Design review of a minibinder against a Rhodospirillales sulfite reductase

The target, a sulfite reductase sequence that may be one domain of the enzyme: MKAITANRLRDGDVVFLGEGGRWVESFAEAALFARSDADAVLAAAKEKAEREQFGVDIYAFEVTEENGVPVPATMRERIRTAGPTVRTDLGKQAA

The starting binder, 64 residues long: QTQLERVIENLIRRYGVSSKEDYAFIDKLEKAHKKGEEVPLKSKREYALQDFFIIVVKVLKALQ

Modelled complex:
Amino acid sequence: MKAITANRLRDGDVVFLGEGGRWVESFAEAALFARSDADAVLAAAKEKAEREQFGVDIYAFEVTEENGVPVPATMRERIRTAGPTVRTDLGKQAA
Amino acid sequence: QTQLERVIENLIRRYGVSSKEDYAFIDKLEKAHKKGEEVPLKSKREYALQDFFIIVVKVLKALQ
């Protein structure tokens, strides 16, 4: 499974592509795609977001499962979904 | 203040980039990037700083 992420240009925040093509701030709300679908979804999202100057660094990443919960497969993306800082008063941890 | 400056300031805040060690690591990433080399990442903080650096590069390309 894959998910799609970007950094929103308005404020620099880490966002994920959610249901209905909406960008969400929480990975828990992110849409997950089969690998066969992810390339097409990414290409469309990338072209639109870059054209509209919504965001940068738009890419798909691998999602695996821990204890029945979707989690990013790689350390970089785990940090993006968790923080990205370790400070609890900043980023997604402050929510 | 420009949109570019505003976004960069927000990224610094969201990633908590503040210490001398943070900026030294970012400088190391920049030098390696120019050489096409990879920097080994050994901590969660170093992964966060790499993510920050990559985004800054892309923001500069997008907003310049």

The site combined charged and nonpolar surfaces. The binder's first helix lay along target residues D11, G12 and D13. Its third helix ran from the target helix bearing M75, R76, I79 and R80, past the V56 and D57 loop, to N7 and L9. All structures and binding verdicts here came from computed predictions, not measurements. Each round changed the best design so far, called the reference.

Round 1 made D51Y and I54Y in the third helix. Binder D51 had formed salt bridges with target R76 and R80 while sitting near the like-charged D57, and binder I54 had only grazed D57 and R76. The direction for predicted binding was sharply downward. The variant could not be placed reliably on the target, perhaps because two bulky rings crowded the arginines while offering them no countercharge.

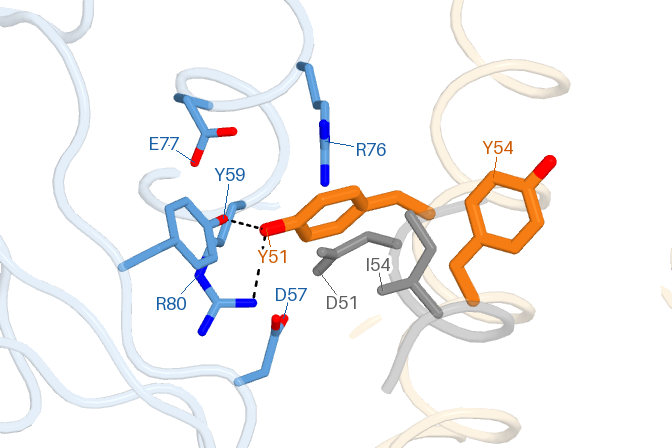
D51Y and I54Y near target D57, R76 and R80, with old side chains gray, new ones orange and target residues blue. These views use one predicted model apiece and draw its polar contacts as dashes; a bond that most other predictions lack is treated as absent in the text.

Round 2 paired R14E in the first helix with V59I in the third. The arginine had made salt bridges to target D11 and D13, and the valine had rested against target L9. The variant's predicted affinity was lower than the reference's. No dependable bound arrangement emerged. A glutamate facing two aspartates may have been repelled, but its effect was not separated from that of V59I.

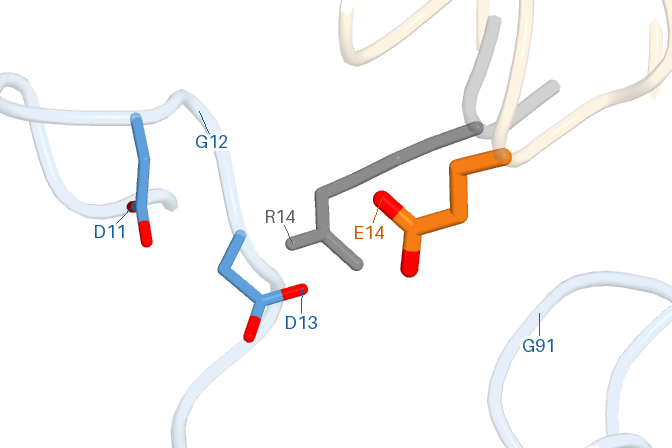
R14E beside target D11, G12 and D13.

Round 3 combined R14H, Y47L and D51Y. Binder R14 and D51 had held their salt bridges, while Y47, in the third helix, had covered target M75, R76 and I79. The expected effect on affinity was detrimental. The binder's placement was uncertain, so the loss of charge pairing on both helices was only a plausible explanation.

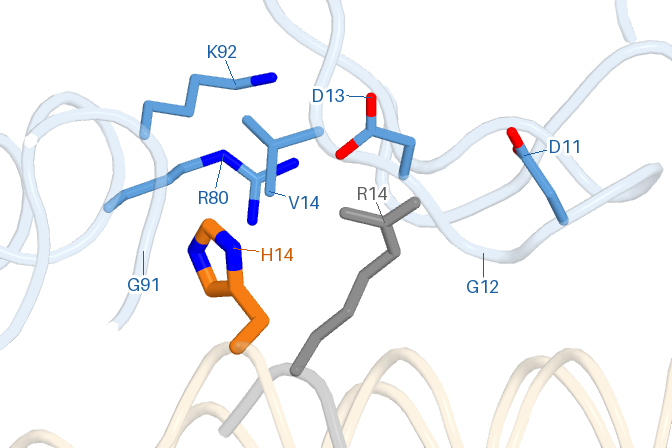
R14H with target D11, D13, V14 and R80.

Round 4 introduced V7M, R14W and I54L. Binder V7, in the first helix, had brushed target L9, R10 and G12. R14 had paired with the target aspartates, and I54 had made little contact. With these changes, the prediction was much looser binding. No trustworthy complex resulted, though the larger methionine and tryptophan might have kept the first helix from seating.

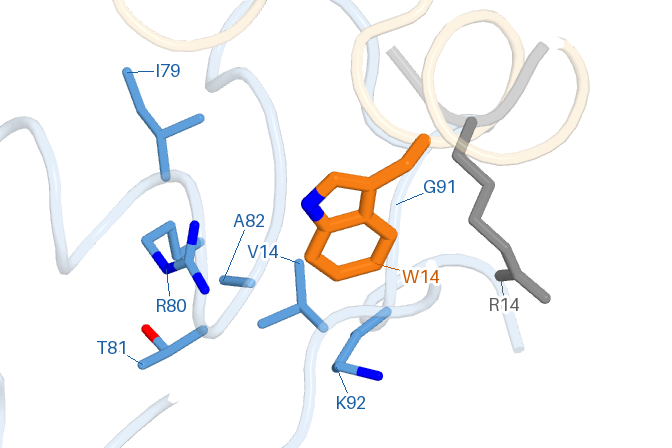
R14W with target V14, R80, G91 and K92.

Round 5 tried R14A alone, removing the side chain that bridged to target D11 and D13. In the prediction it looked like a wash, and the starting design remained the reference. The alanine only skimmed target P84 and T85. Elsewhere, binder Q3 and N10 gained hydrogen bonds to the backbone of target L9 and D11 respectively, and binder V7 settled against D11. These gains may have offset the lost salt bridges.

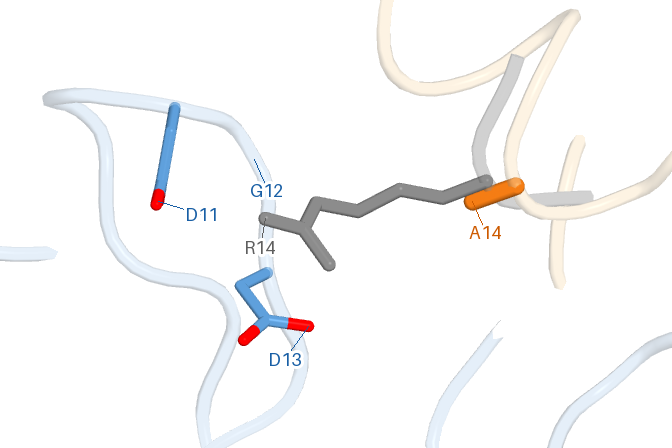
R14A beside target D11, G12 and D13.

Round 6 made Y15F, K58R and L63A. In the first helix, Y15 had leaned on target P84. In the third, K58 had lain against target V56 and formed a salt bridge with D57, and L63 had met target L9. Predicted binding went steeply down, and the variant had no convincing placement. Trimming the leucine could have cost nonpolar contact, but the two more conservative changes could not be cleared.

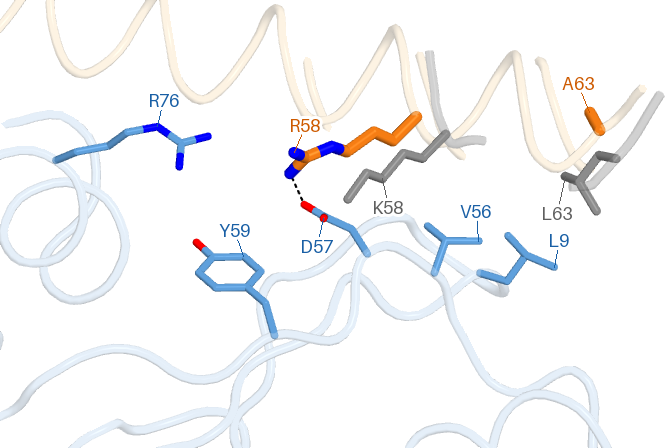
K58R and L63A with target L9, V56 and D57.

Round 7 brought in Q3L, K44E and K58F. Binder Q3 had scarcely reached target L9, K44 in the third helix had just brushed target M75 and I79, and K58 had paired with target D57. Computed affinity came out higher than the reference's, and all three changes were carried forward.

Binder E44 now lay against target M75, P84 and T85, with hydrogen bonds to T85 and to the backbone of T85 and V86. A carboxylate can accept hydrogen bonds from a loop's backbone amides, which lysine cannot, and this probably suited the site. Binder F58 covered target V56 and D57, and L3 reached target R10. Binder V7 and N10 also engaged target D11, and A48 met target I79, while Y15 came away from target P84. This round alone could not divide the credit.

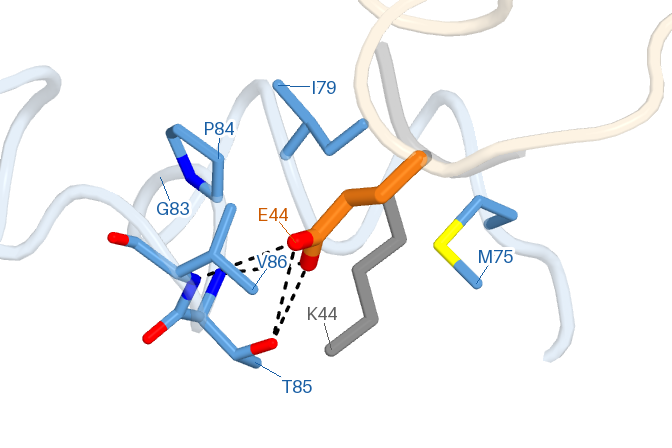
K44E with target M75, I79, P84, T85 and V86.

Round 8 applied R14A to the new reference, where the arginine had salt bridges to target D11 and D13 and a hydrogen bond to the D11 backbone. The predicted effect on affinity was strongly beneficial, and the change was kept. The alanine made only glancing contact with target L90 and G91, so its contacts did not explain the gain. Since the same change had been neutral in round 5, its value appeared to depend on the rest of the binder. Possibly a small residue here better suited the fit established in round 7.

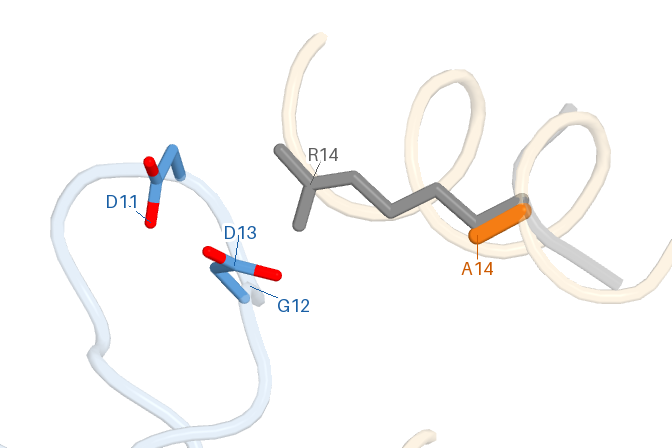
R14A and the neighboring target residues D11, G12 and D13.

Round 9 made V7N, Y15D and F58R. Binder V7 had rested on target D11, Y15 had lightly touched target V14, R80 and L90, and F58 had covered target V56 and D57. Introducing the three gave far looser modelled binding, with no reliable bound structure. Each put a polar or charged group in place of a largely nonpolar one, which probably made the binder's face costlier to bury.

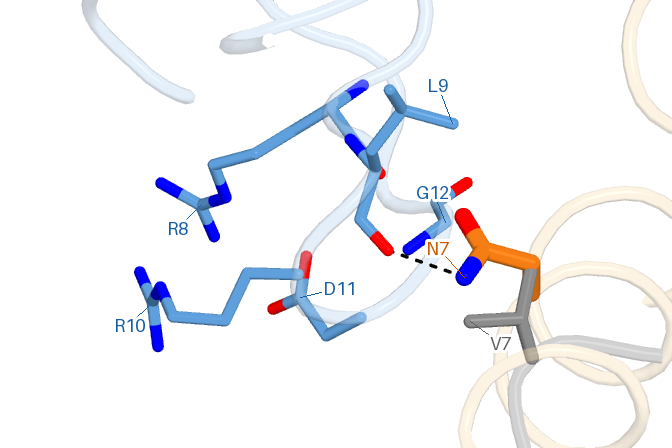
V7N beside target L9, R10, D11 and G12.

Round 10 tested I55T, at a third-helix position that sat against target N7. Predicted binding looked essentially unchanged, and the reference kept its isoleucine. The threonine met N7 too, suggesting that a smaller, more polar branched side chain could serve beside this polar residue.

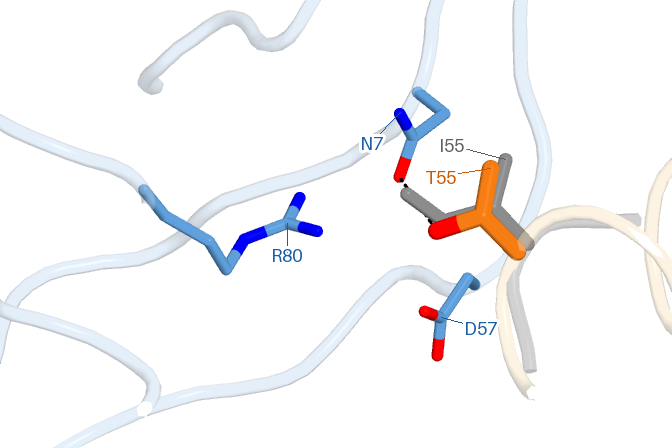
I55T with target N7, D57 and R80.

Round 11 combined R13D, E44A and D51L. Binder R13, in the first helix, had hardly touched target L90, whereas E44 had hydrogen bonded to target T85 and V86, and D51 had bridged target R76 and R80. The computed direction for binding was far downward. The complex was too uncertain to read, but neither alanine nor leucine could have made those polar interactions, which was the likeliest cause.

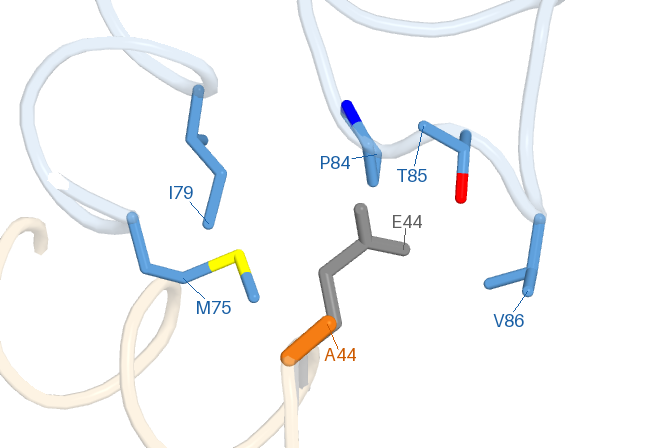
E44A, with the variant laid onto the earlier design's pose, near target M75, P84, T85 and V86.

Round 12 paired Q50Y with I55T. Binder Q50, in the third helix, had no consistent target contact, and I55 had rested on target N7. Predicted affinity was far lower than the reference's. T55 kept that contact and Y50 reached target R76, but binder I54 lost its contact with R76, and L3 lost target R10. Because I55T alone had been neutral, suspicion fell on the tyrosine, alone or in combination. It may have disturbed the existing fit around R76.

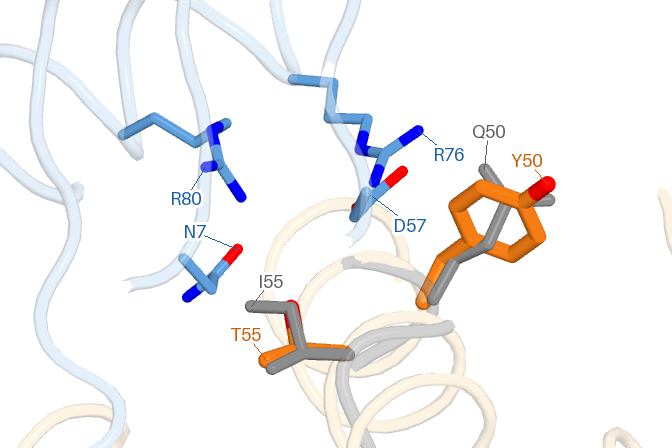
Q50Y and I55T with target N7, D57, R76 and R80.

Round 13 made R45W and Y47E in the third helix. The arginine had only grazed target L90, and the tyrosine had lain across target M75 and R76. The expected effect on affinity was beneficial, and both changes entered the reference. W45 packed against target P84 and L90, while E47 kept the contact with M75 but not with R76. An indole ring plausibly suited the nonpolar proline and leucine, and the extra negative charge may have helped near the target's arginines, although E47 formed no salt bridge. Neither change was tested alone.

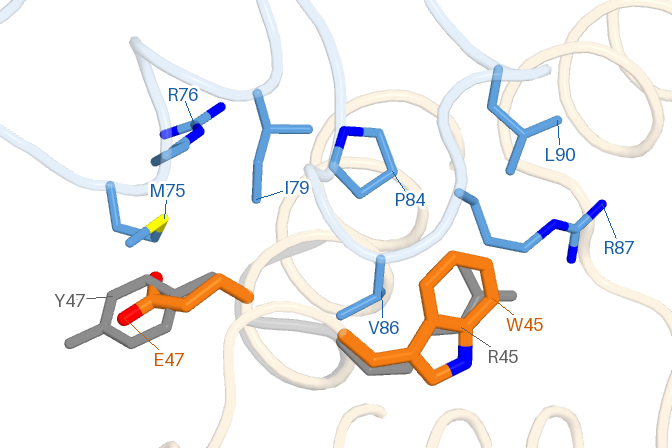
R45W and Y47E with target M75, R76, P84 and L90.

Round 14 tried L63M near the end of the third helix, where the leucine had packed against target L9. With methionine introduced, modelled binding was much looser. M63 still met L9, so the contacts left the size of the loss unexplained. The branched, less flexible leucine may simply have fitted better.

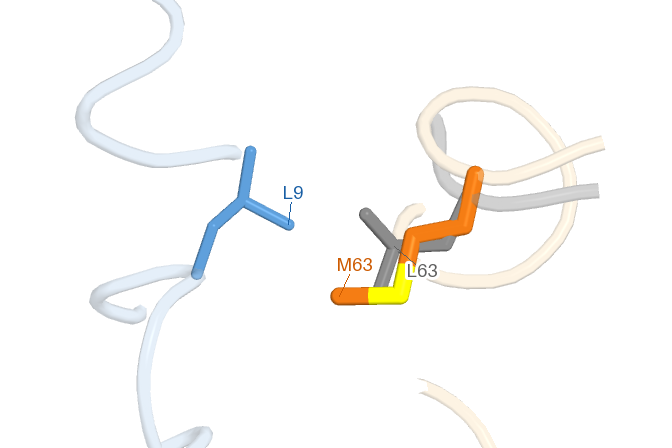
L63M beside target L9.

Round 15 combined L11F, R13E and E44L. Binder L11, in the first helix, had sat on target G12, and R13 had brushed target L90. E44 had lain against target M75 and I79 while hydrogen bonding to the T85 and V86 loop. In the prediction this looked like a large step backward, and no credible placement was found. Leucine could not replace the glutamate's hydrogen bonds, and phenylalanine may have been too large so close to the target backbone.

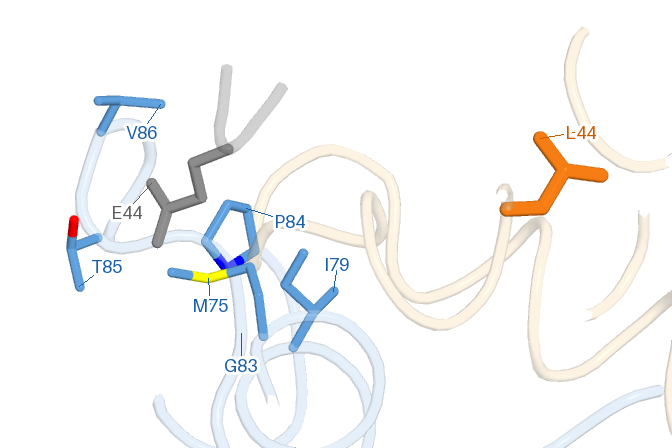
E44L, with the variant laid onto the earlier design's pose, near target M75, I79, T85 and V86.

Round 16 made F58K, restoring the original lysine where the ring had covered target V56 and D57. Predicted binding moved downward. The lysine touched both residues and regained its salt bridge with D57. This single change showed that phenylalanine was preferred in this background, perhaps because an exposed salt bridge, competing with water, was worth less than the ring's packing.

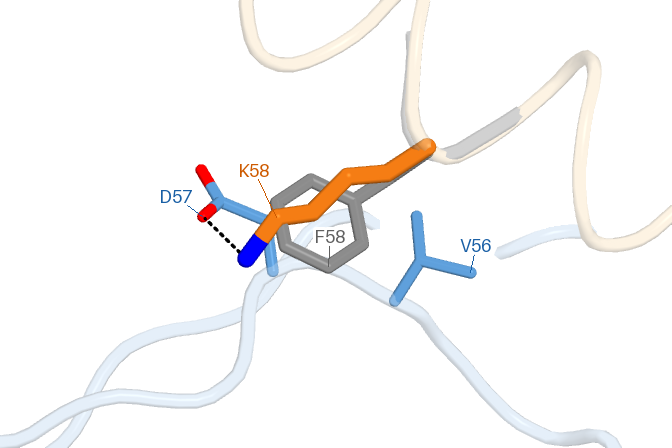
F58K beside target V56 and D57.

Round 17 made A14R, E47Y and D51E. Binder A14 had skimmed target L90 and G91, E47 had rested on target M75, and D51 had paired with target R76 and R80. The variant's computed affinity was far below the reference's. R14 recovered its salt bridges to target D11 and D13, Y47 met M75, and E51 still bridged both arginines, but binder E44 lost its packing against target M75 and I79. The larger side chains may have shifted the binder, and the return of R14 undid the change favored in round 8, though no single cause was isolated.

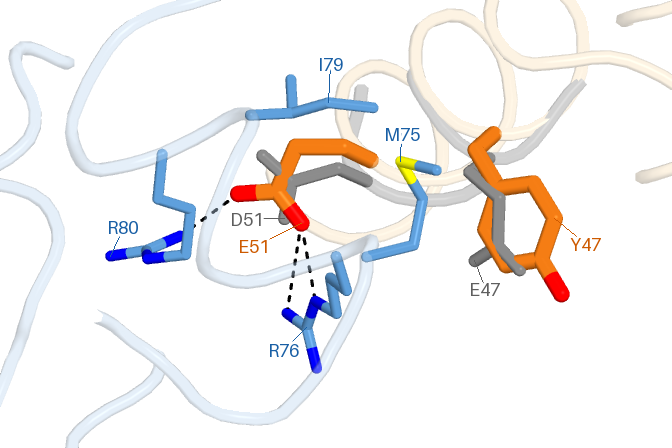
E47Y and D51E with target M75, R76, I79 and R80.

The best design was the one from round 13, carrying Q3L, R14A, K44E, R45W, Y47E and K58F. It was predicted to bind far better than the start, and its interface was modelled with confidence.

Its sequence: QTLLERVIENLIRAYGVSSKEDYAFIDKLEKAHKKGEEVPLKSEWEEALQDFFIIVVFVLKALQ

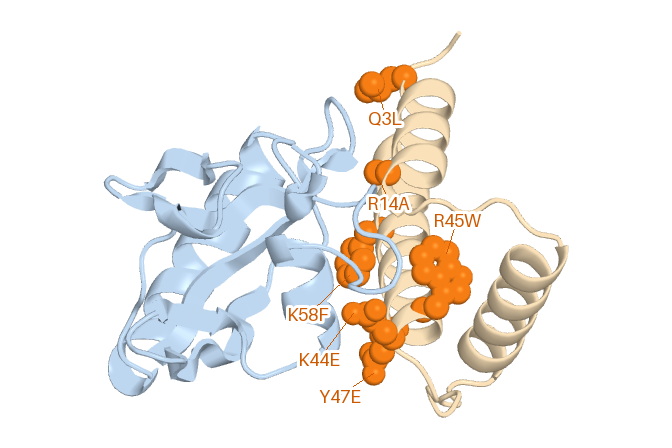
The whole final complex, with the target pale blue, the binder pale orange and side chains that differ from the start as orange spheres.

The predictions favored an interface carried mainly by the binder's third helix, with a glutamate at 44 to hydrogen bond to target T85 and V86, and an aspartate at 51 to pair with target R76 and R80. Every variant that replaced either fared worse, although always alongside other changes. Around them, the favored side chains were nonpolar: phenylalanine at 58 over target V56 and D57, and leucine at 63 against target L9. Tryptophan at 45, on target P84 and L90, and glutamate at 47, on target M75, were supported as a pair. Position 55 accepted isoleucine or threonine against target N7.

On the first helix, the predictions favored keeping V7, N10 and L11 close to target D11 and G12, with alanine at 14 once the round 7 changes were present. They argued against methionine at 63 and lysine at 58 and, less directly, against bulky replacements at 14, 50 and 51. Extra salt bridges were a poor guide on this target, since restoring them at 14 or 58 went with weaker predicted binding.